Mutations in a helical minibinder against protein archease

The site on protein archease asks a binder to deal with charged and greasy surfaces side by side. Its helices expose methionine, alanine and leucine among acidic side chains, and the neighbouring strands and loops add more charges and a tyrosine. Covering hydrocarbon is generally favorable, but taking water away from a carboxylate is costly unless a polar partner replaces it. All structures and binding effects here come from computational prediction, not from experiment.

Target sequence: MFETFEHKADIGVRGIGKTIEEAFEEAAKAMFSIMFDINCIEKKEKVTLKCNGDDLEMLLVEWLNTLLAEADLRGLAFSEFRAKIEQNSLKGEAYGEKLNVKKHKAKTEVKAATYSNLKVYEDNGRWIAECIVDV

Starting binder sequence: DSERALAATRLFFEIAQAIRQADLSEREAFQIFEEAFEDGLPIVLEYGDEEDLELFLKIYERQYAVLRWHYERKRRKQ

The predicted pose of the binder on its target:
């Protein structure tokens, strides 16, 4: 006997802002809120980073996955983000502190930002950046 | 010495990013990606502890998946 079954639990992230940068910043905040209570992460350290993509949608995935890598490599948790985007190049800043699973109320690990439901678009004067993250 | 192991892992991650930005065939990209992994792994094994190795492998697995999705998307968009 064989069967398949649905595997829960991939989660969509969506950032919304007046600019594309704000949408990317809010998408990052959404992703880290899956992993932590971001209100409990103090902004003691600043990390700078750079990434590039072939288009804005690939740039979003590069942004989110670079943030995951930087958090992992430095042992940090982030709660605030800044992005500056020019010609599909992104210069970013992330703010947070040394990861403390108890203080930050660690929840679900995000394994990666994926290309599923990946969209970056303007609607009613707002920019929206969204994709599925793998948990 | 975890500092050296983390530096190797960061370099591997940076190479993985650069591969996606280069004008490479899928075959070339995966070849270079696997060579970067093979270059980094001995350093992490020699200088890192178990947590350093787990991090390196986590980043490898993530970057492998991202590289595969990158080329799948490129094929669909041609």
């Amino acid at each position: 006997m064989f069967e398949t079954f649905e595997h829960k639990a991939d989660i969509g992230v969506r950032g919304i802002g007046k600019t594309i940068e704000e949408a990317f910043e809010e998408a990052a905040k959404a992703m880290f809120s899956i992993m932590f209570d971001i209100n409990c992460i103090e902004k003691k350290e600043k990390v700078t980073l750079k990434c590039n993509g072939d288009d804005l949608e690939m740039l979003l995935v590069e942004w989110l996955n670079t943030l995951l890598a930087e958090a992992d490599l430095r042992g940090l948790a982030f709660s605030e983000f800044r992005a500056k985007i020019e010609q599909n190049s992104l210069k970013g800043e992330a703010y947070g502190e040394k990861l403390n699973v108890k203080k930050h109320k660690a929840k679900t690990e995000v394994k990666a930002a994926t290309y599923s439901n990946l969209k970056v678009y303007e609607d009613n004067g707002r920019w929206i950046a969204e994709c599925i993250v793998d948990v | 010495d975890s500092e050296r192991a983390l530096a190797a892992t960061r370099l591997f991650f940076e190479i993985a990013q650069a591969i996606r930005q280069a004008d490479l065939s899928e075959r070339e990209a995966f070849q270079i990606f696997e060579e970067a992994f093979e270059d980094g792994l001995p350093i992490v094994l020699e200088y890192g502890d178990e947590e350093d190795l787990e991090l390196f492998l986590k980043i490898y697995e993530r970057q492998y998946a991202v590289l595969r999705w990158h080329y799948e998307r490129k094929r669909r968009k041609q």

The 78-residue binder meets the target with helices 1 and 3. Helix 1 lies along the target helix that carries E62, T66 and L73, while helix 3 runs from target D72 and L73 toward target M58 and Y115. Each mutant is made from the baseline, the best design so far, and compared with it.

The first mutant changes H to F at position 70, in helix 3, where the histidine rests against target M58. Predicted affinity rises, and this becomes the baseline. The phenylalanine keeps that contact and also reaches target Y115, so a nonpolar ring probably suits this patch better than an imidazole. Binder W69 gains contact with target D134, while binder R73 and K77 lose their salt bridges to target D55.

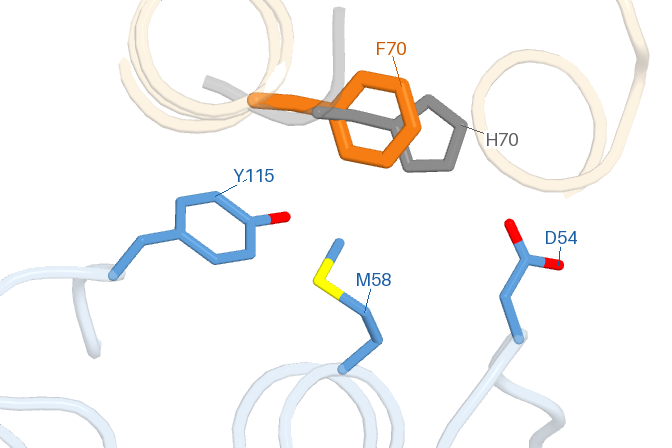
H to F at position 70, with the old side chain in gray, the new one in orange, and target D54, M58 and Y115 in blue. Dashes in these pictures mark polar contacts in a single prediction; only those that persist from model to model count as bonds in the text.

In helix 1, R to A at position 20 replaces an arginine that pairs with target E62. Predicted binding is weaker. Alanine makes no lasting contact, and the missing salt bridge is the likely cause, although binder F70 also loses touch with target Y115.

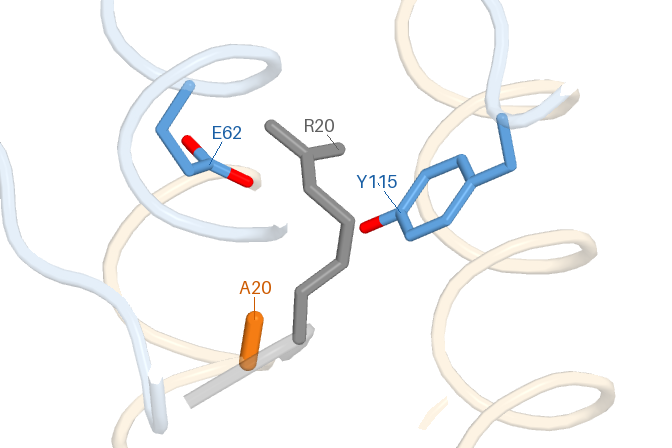
R to A at position 20, with target E62 and Y115.

The next mutant combines K to Y at position 58, I to H at position 59, W to V at position 69 and R to V at position 73, all in helix 3. The lysine pairs with target D72 and E109, and the isoleucine touches target L73. The tryptophan covers target A112, T114, Y115 and D134, while the arginine pairs with target E57 and lies against M58 and Y115. Predicted affinity falls sharply. The binder cannot be placed reliably, so its new contacts are unknown. Shrinking two large side chains while removing charge pairs may leave too little to anchor it.

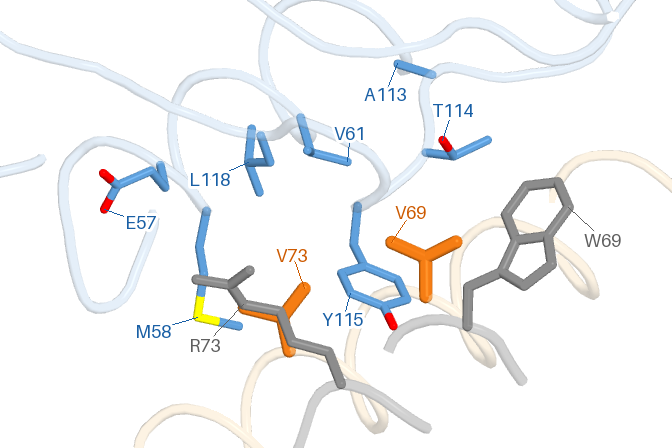
W to V at position 69 and R to V at position 73, with target residues including E57, M58, T114 and Y115.

F to A at position 70 alters the ring that touches target M58 and Y115. The mutation is predicted to destabilize the complex. Alanine only grazes those residues, which supports the idea that this patch rewards nonpolar bulk. The salt bridges to target D55 return but apparently do not compensate.

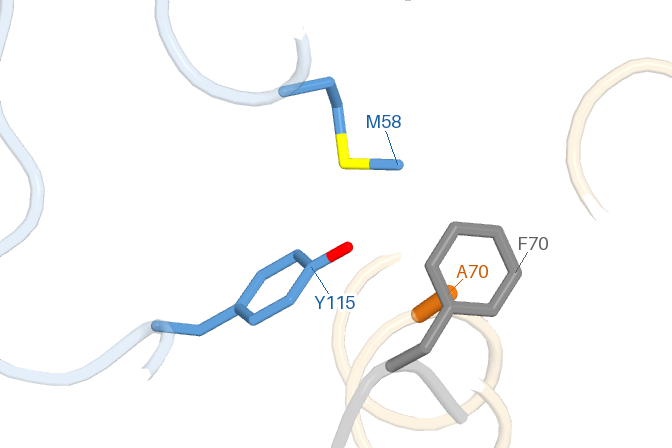
F to A at position 70, with target M58 and Y115.

R to P at position 62 falls in the middle of helix 3. The arginine contacts target L68, K111 and A112, pairs with D72 and hydrogen-bonds to the K111 backbone. Predicted binding is far weaker. Proline retains only a contact with target K111. It also lacks a backbone NH, so it may distort the helix as well.

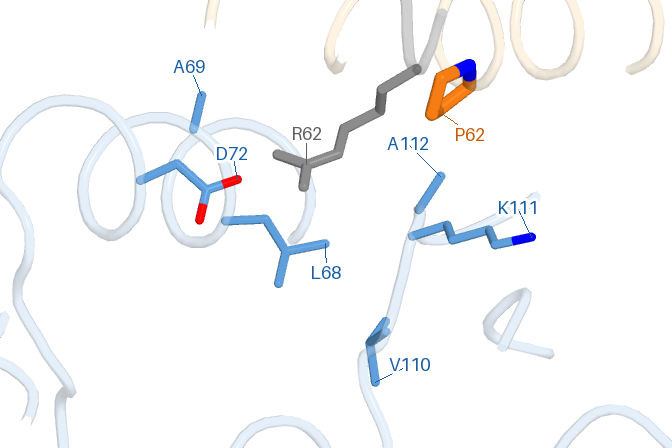
R to P at position 62, with target residues including L68, D72, K111 and A112.

Another mutant makes F to N at position 13, K to V at position 58, R to Q at position 62 and F to Y at position 70. Binder F13, in helix 1, sits on target T66 and A69; binder K58 and R62 both pair with target D72; and binder F70 meets target M58 and Y115. Predicted affinity is much lower. The asparagine touches target L73 instead, the valine scarcely reaches target D72, and the glutamine keeps only the backbone hydrogen bond. The tyrosine preserves the old ring's contacts. Lost salt bridges and lost nonpolar cover could both contribute.

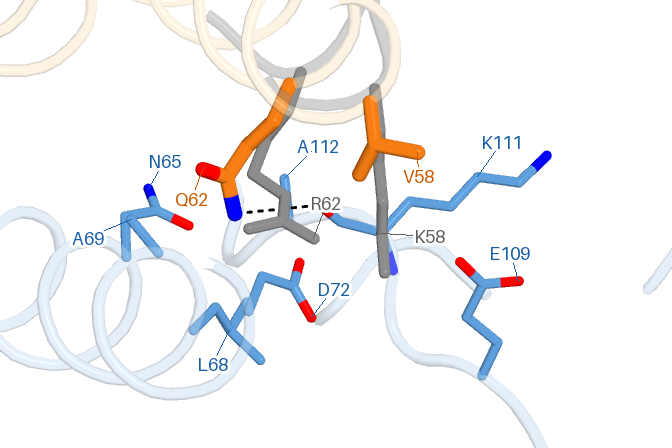
R to Q at position 62 and K to V at position 58, with target residues including D72, E109 and K111.

A to G at position 29, R to H at position 62, A to K at position 65 and R to Y at position 73 come together. The alanines, in helices 2 and 3 respectively, have no steady target contact. Binder R62 pairs with target D72, and binder R73 pairs with target E57 beside M58 and Y115. The set is predicted to stabilize the complex, and all four mutations join F70 in the baseline. The histidine hydrogen-bonds to target N65 and touches L68 and A112. The lysine forms a salt bridge with target D134, despite the like charge of nearby K111. The tyrosine spreads over target M58, Y115 and L118, while the glycine stays off the interface. The new charge pair and wider aromatic cover are plausible reasons, but neither is isolated.

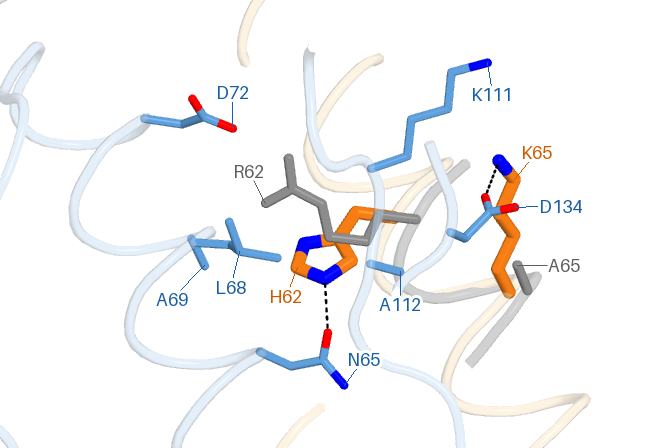
R to H at position 62 and A to K at position 65, with target residues including N65, L68, K111 and D134.

The next mutant carries Q to A at position 21, I to L at position 32, H to R at position 62 and W to R at position 69. The glutamine, in helix 1, touches target N52, and the isoleucine, in helix 2, has no target partner. The histidine bonds to target N65, and the tryptophan covers target A112, T114, Y115 and D134. Predicted affinity falls. Neither the alanine nor the leucine engages the target. Binder R62 regains its salt bridge to target D72, and binder R69 pairs with target D134 but leaves A112. Added salt bridges seemingly do not offset the packing lost here and at target L73.

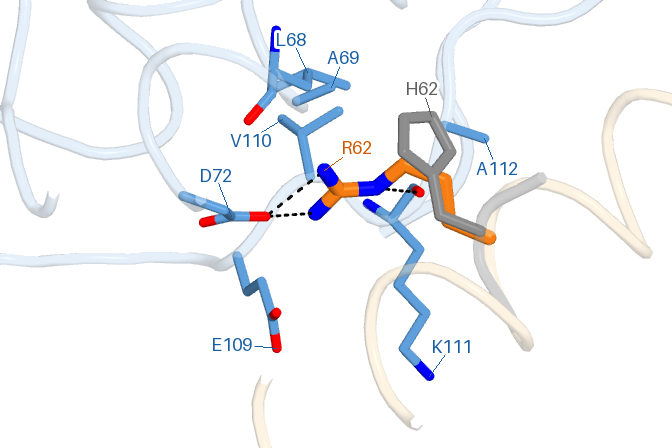
H to R at position 62, with target residues including L68, D72 and K111.

V to Y at position 66 enlarges a helix 3 residue that touches target N65. Predicted affinity is essentially unchanged, and the baseline stays. The tyrosine reaches target V61, E62, N65 and Y115 and hydrogen-bonds to E62. Meanwhile binder Q17 loses its hydrogen bond to target T66, so gains and losses may cancel.

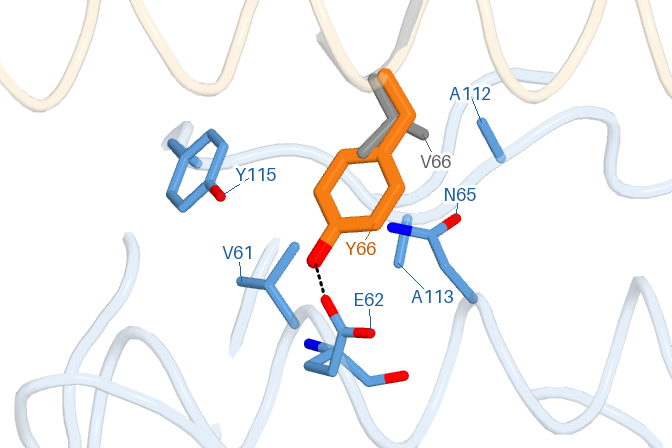
V to Y at position 66, with target residues including V61, E62, N65 and Y115.

Q to L at position 21 replaces the amide lying against target N52. Predicted binding holds about level, and the mutation is not kept. Leucine touches target N52 and G53, while binder F70 slips off target M58. The glutamine's polarity appears dispensable.

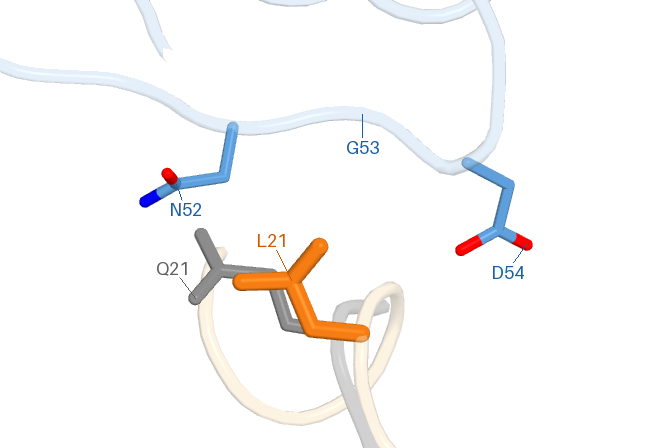
Q to L at position 21, with target N52, G53 and D54.

Along helix 3, one mutant joins K to H at position 58, V to Q at position 66, W to V at position 69 and K to Y at position 74. Binder K58 pairs with target D72 and E109, the valine touches target N65, and the tryptophan spans the surface around target T114. Binder K74 pairs with target D54 and leans on M58. The combination is predicted to diminish binding greatly. The histidine hydrogen-bonds to target D72, the glutamine still meets N65, the new valine reaches only Y115, and the tyrosine keeps only M58. The lost lysine salt bridges and tryptophan surface are likely contributors.

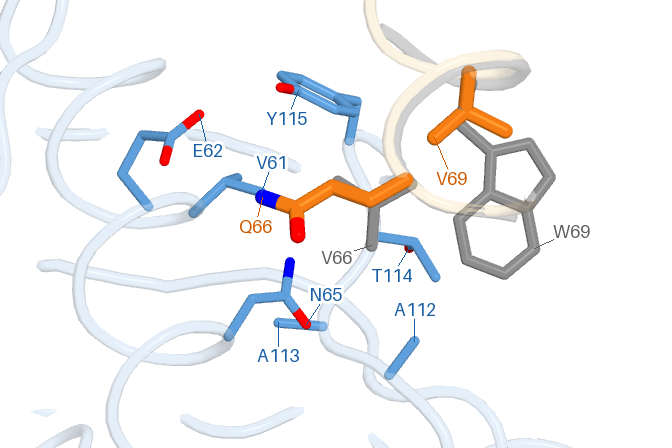
W to V at position 69 and V to Q at position 66, with target residues including N65, A112, T114 and Y115.

R to L at position 20, K to R at position 58, Y to F at position 73 and K to Q at position 74 are tried together. The basic residues pair with target E62, with D72 and E109, and with D54, respectively, and the tyrosine covers target M58, Y115 and L118. Predicted affinity is far lower. Binder R58 preserves its position's salt bridges, but the leucine and glutamine merely brush their acidic neighbours, and the phenylalanine misses target L118. Leaving those carboxylates without their partners may explain much of the drop.

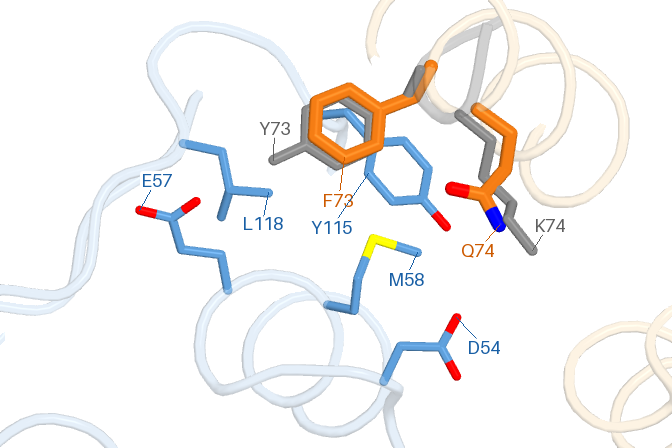
Y to F at position 73 and K to Q at position 74, with target residues including D54, M58, Y115 and L118.

H to T at position 62 swaps the ring that bonds to target N65 and touches L68 and A112. Predicted affinity hardly moves, and histidine stays in the baseline. Threonine only skims target K111 and A112, which suggests that the histidine's contacts add little in this background.

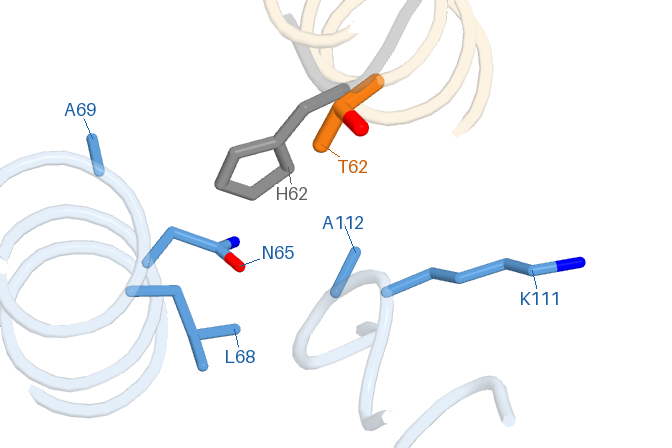
H to T at position 62, with target residues including N65, L68, K111 and A112.

Another combination is K to R at position 58, I to V at position 59, H to F at position 62 and F to Y at position 70. The lysine pairs with target D72 and E109, the isoleucine touches A69 and L73, the histidine bonds to N65, and the phenylalanine meets M58 and Y115. Predicted binding is weaker. The arginine keeps only target D72, and the valine loses contact altogether. Binder F62 fits broadly against target N65, L68, A69, K111 and A112, and binder Y70 keeps the old ring's partners. The losses at positions 58 and 59 are plausible causes, though the mutations cannot be separated.

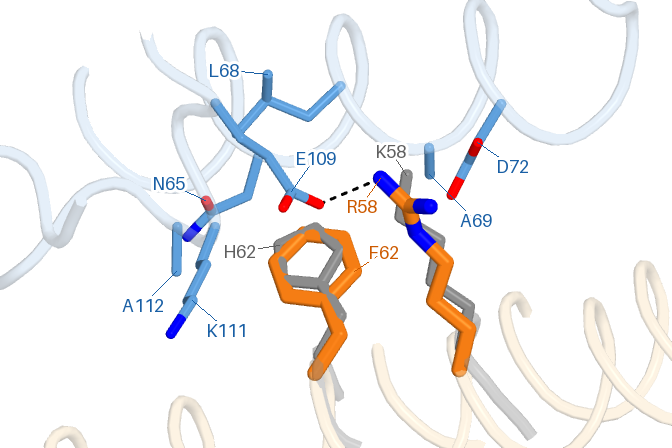
H to F at position 62 and K to R at position 58, with target residues including N65, L68, D72 and E109.

R to K at position 20 exchanges the arginine paired with target E62 for another cation. Predicted affinity is about the same, so the baseline stands. Lysine keeps the salt bridge. Taken with the alanine result, this suggests that charge matters more here than exact shape.

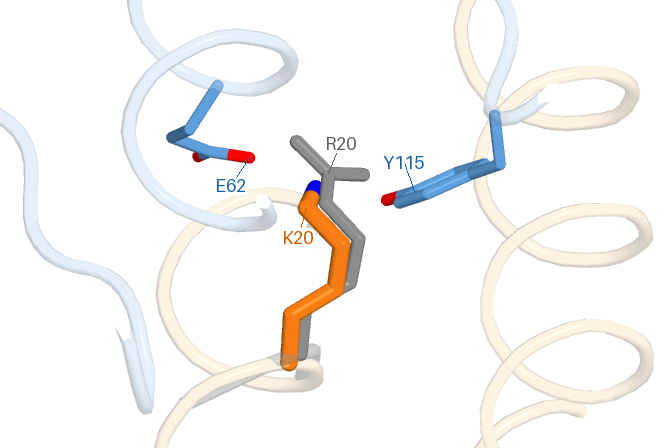
R to K at position 20, with target E62 and Y115.

L to F at position 55 changes a helix 3 residue nestled against target D72 and L73. Predicted affinity is lower. The ring touches the same residues, so its own contacts do not explain the result. Its bulk may shift the binder, since binder F13 leaves target L73 and binder K58 fits less closely against target D72.

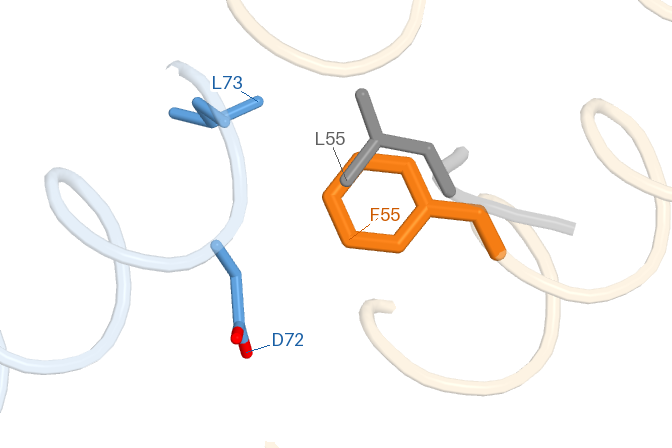
L to F at position 55, with target D72 and L73.

Q to M at position 17, K to M at position 58, K to E at position 65 and Y to I at position 73 form the next mutant. The glutamine, in helix 1, bonds to target T66. Binder K58 pairs with target D72 and E109, binder K65 pairs with target D134, and the tyrosine covers target M58, Y115 and L118. The set is predicted to destabilize the complex severely. Binder M17 touches target C51 instead, and binder M58 meets target D72 with no charge to offer. The glutamate finds no partner, and the isoleucine keeps only target Y115. Lost charge pairing and reduced cover probably both count.

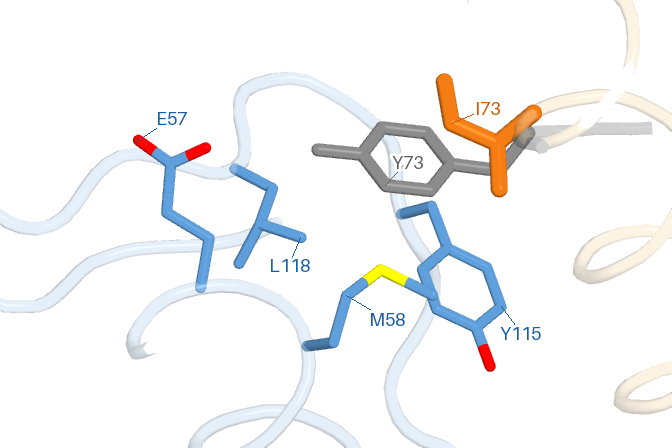
Y to I at position 73, with target E57, M58, Y115 and L118.

The best design overall carries H to F at position 70, together with A to G at position 29, R to H at position 62, A to K at position 65 and R to Y at position 73. Its predicted binding is far stronger than that of the starting binder, and its interface is modelled with confidence.

Final binder sequence: DSERALAATRLFFEIAQAIRQADLSEREGFQIFEEAFEDGLPIVLEYGDEEDLELFLKIYEHQYKVLRWFYEYKRRKQ

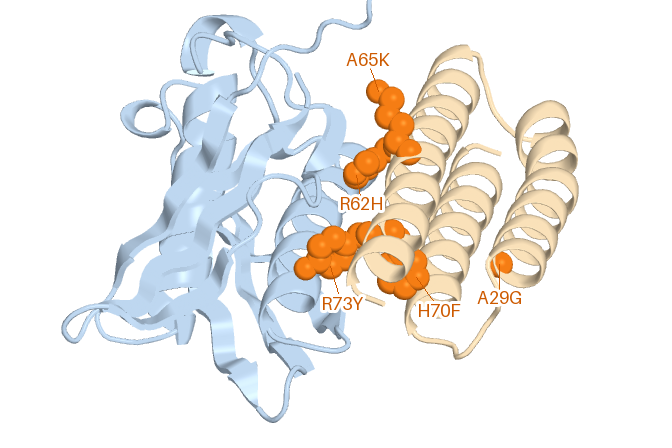
The final complex, with the target in pale blue, the binder in pale orange and the side chains that differ from the start as orange spheres.

The predictions favor a binder that brings large aromatic side chains to the surface around target Y115: W at position 69, F at 70 and Y at 73. The evidence is cleanest at position 70, where single mutations put phenylalanine above both histidine and alanine. A second nonpolar group, binder F13, L55 and I59, covers the area around target L73, with leucine preferred to phenylalanine at position 55.

Around these patches, the predictions favor cations facing the target's acids. Either R or K serves at position 20, opposite target E62. Lysines at positions 58, 65 and 74 meet target D72 and E109, D134, and D54, respectively, though their support comes only from combined mutations. There is more freedom at position 21 (Q or L), position 62 (H or T) and position 66 (V or Y), where extra contacts bring no clear predicted gain. The changes to avoid are proline in the middle of helix 3, small side chains in place of the aromatic group, and neutral or acidic residues in place of these cations.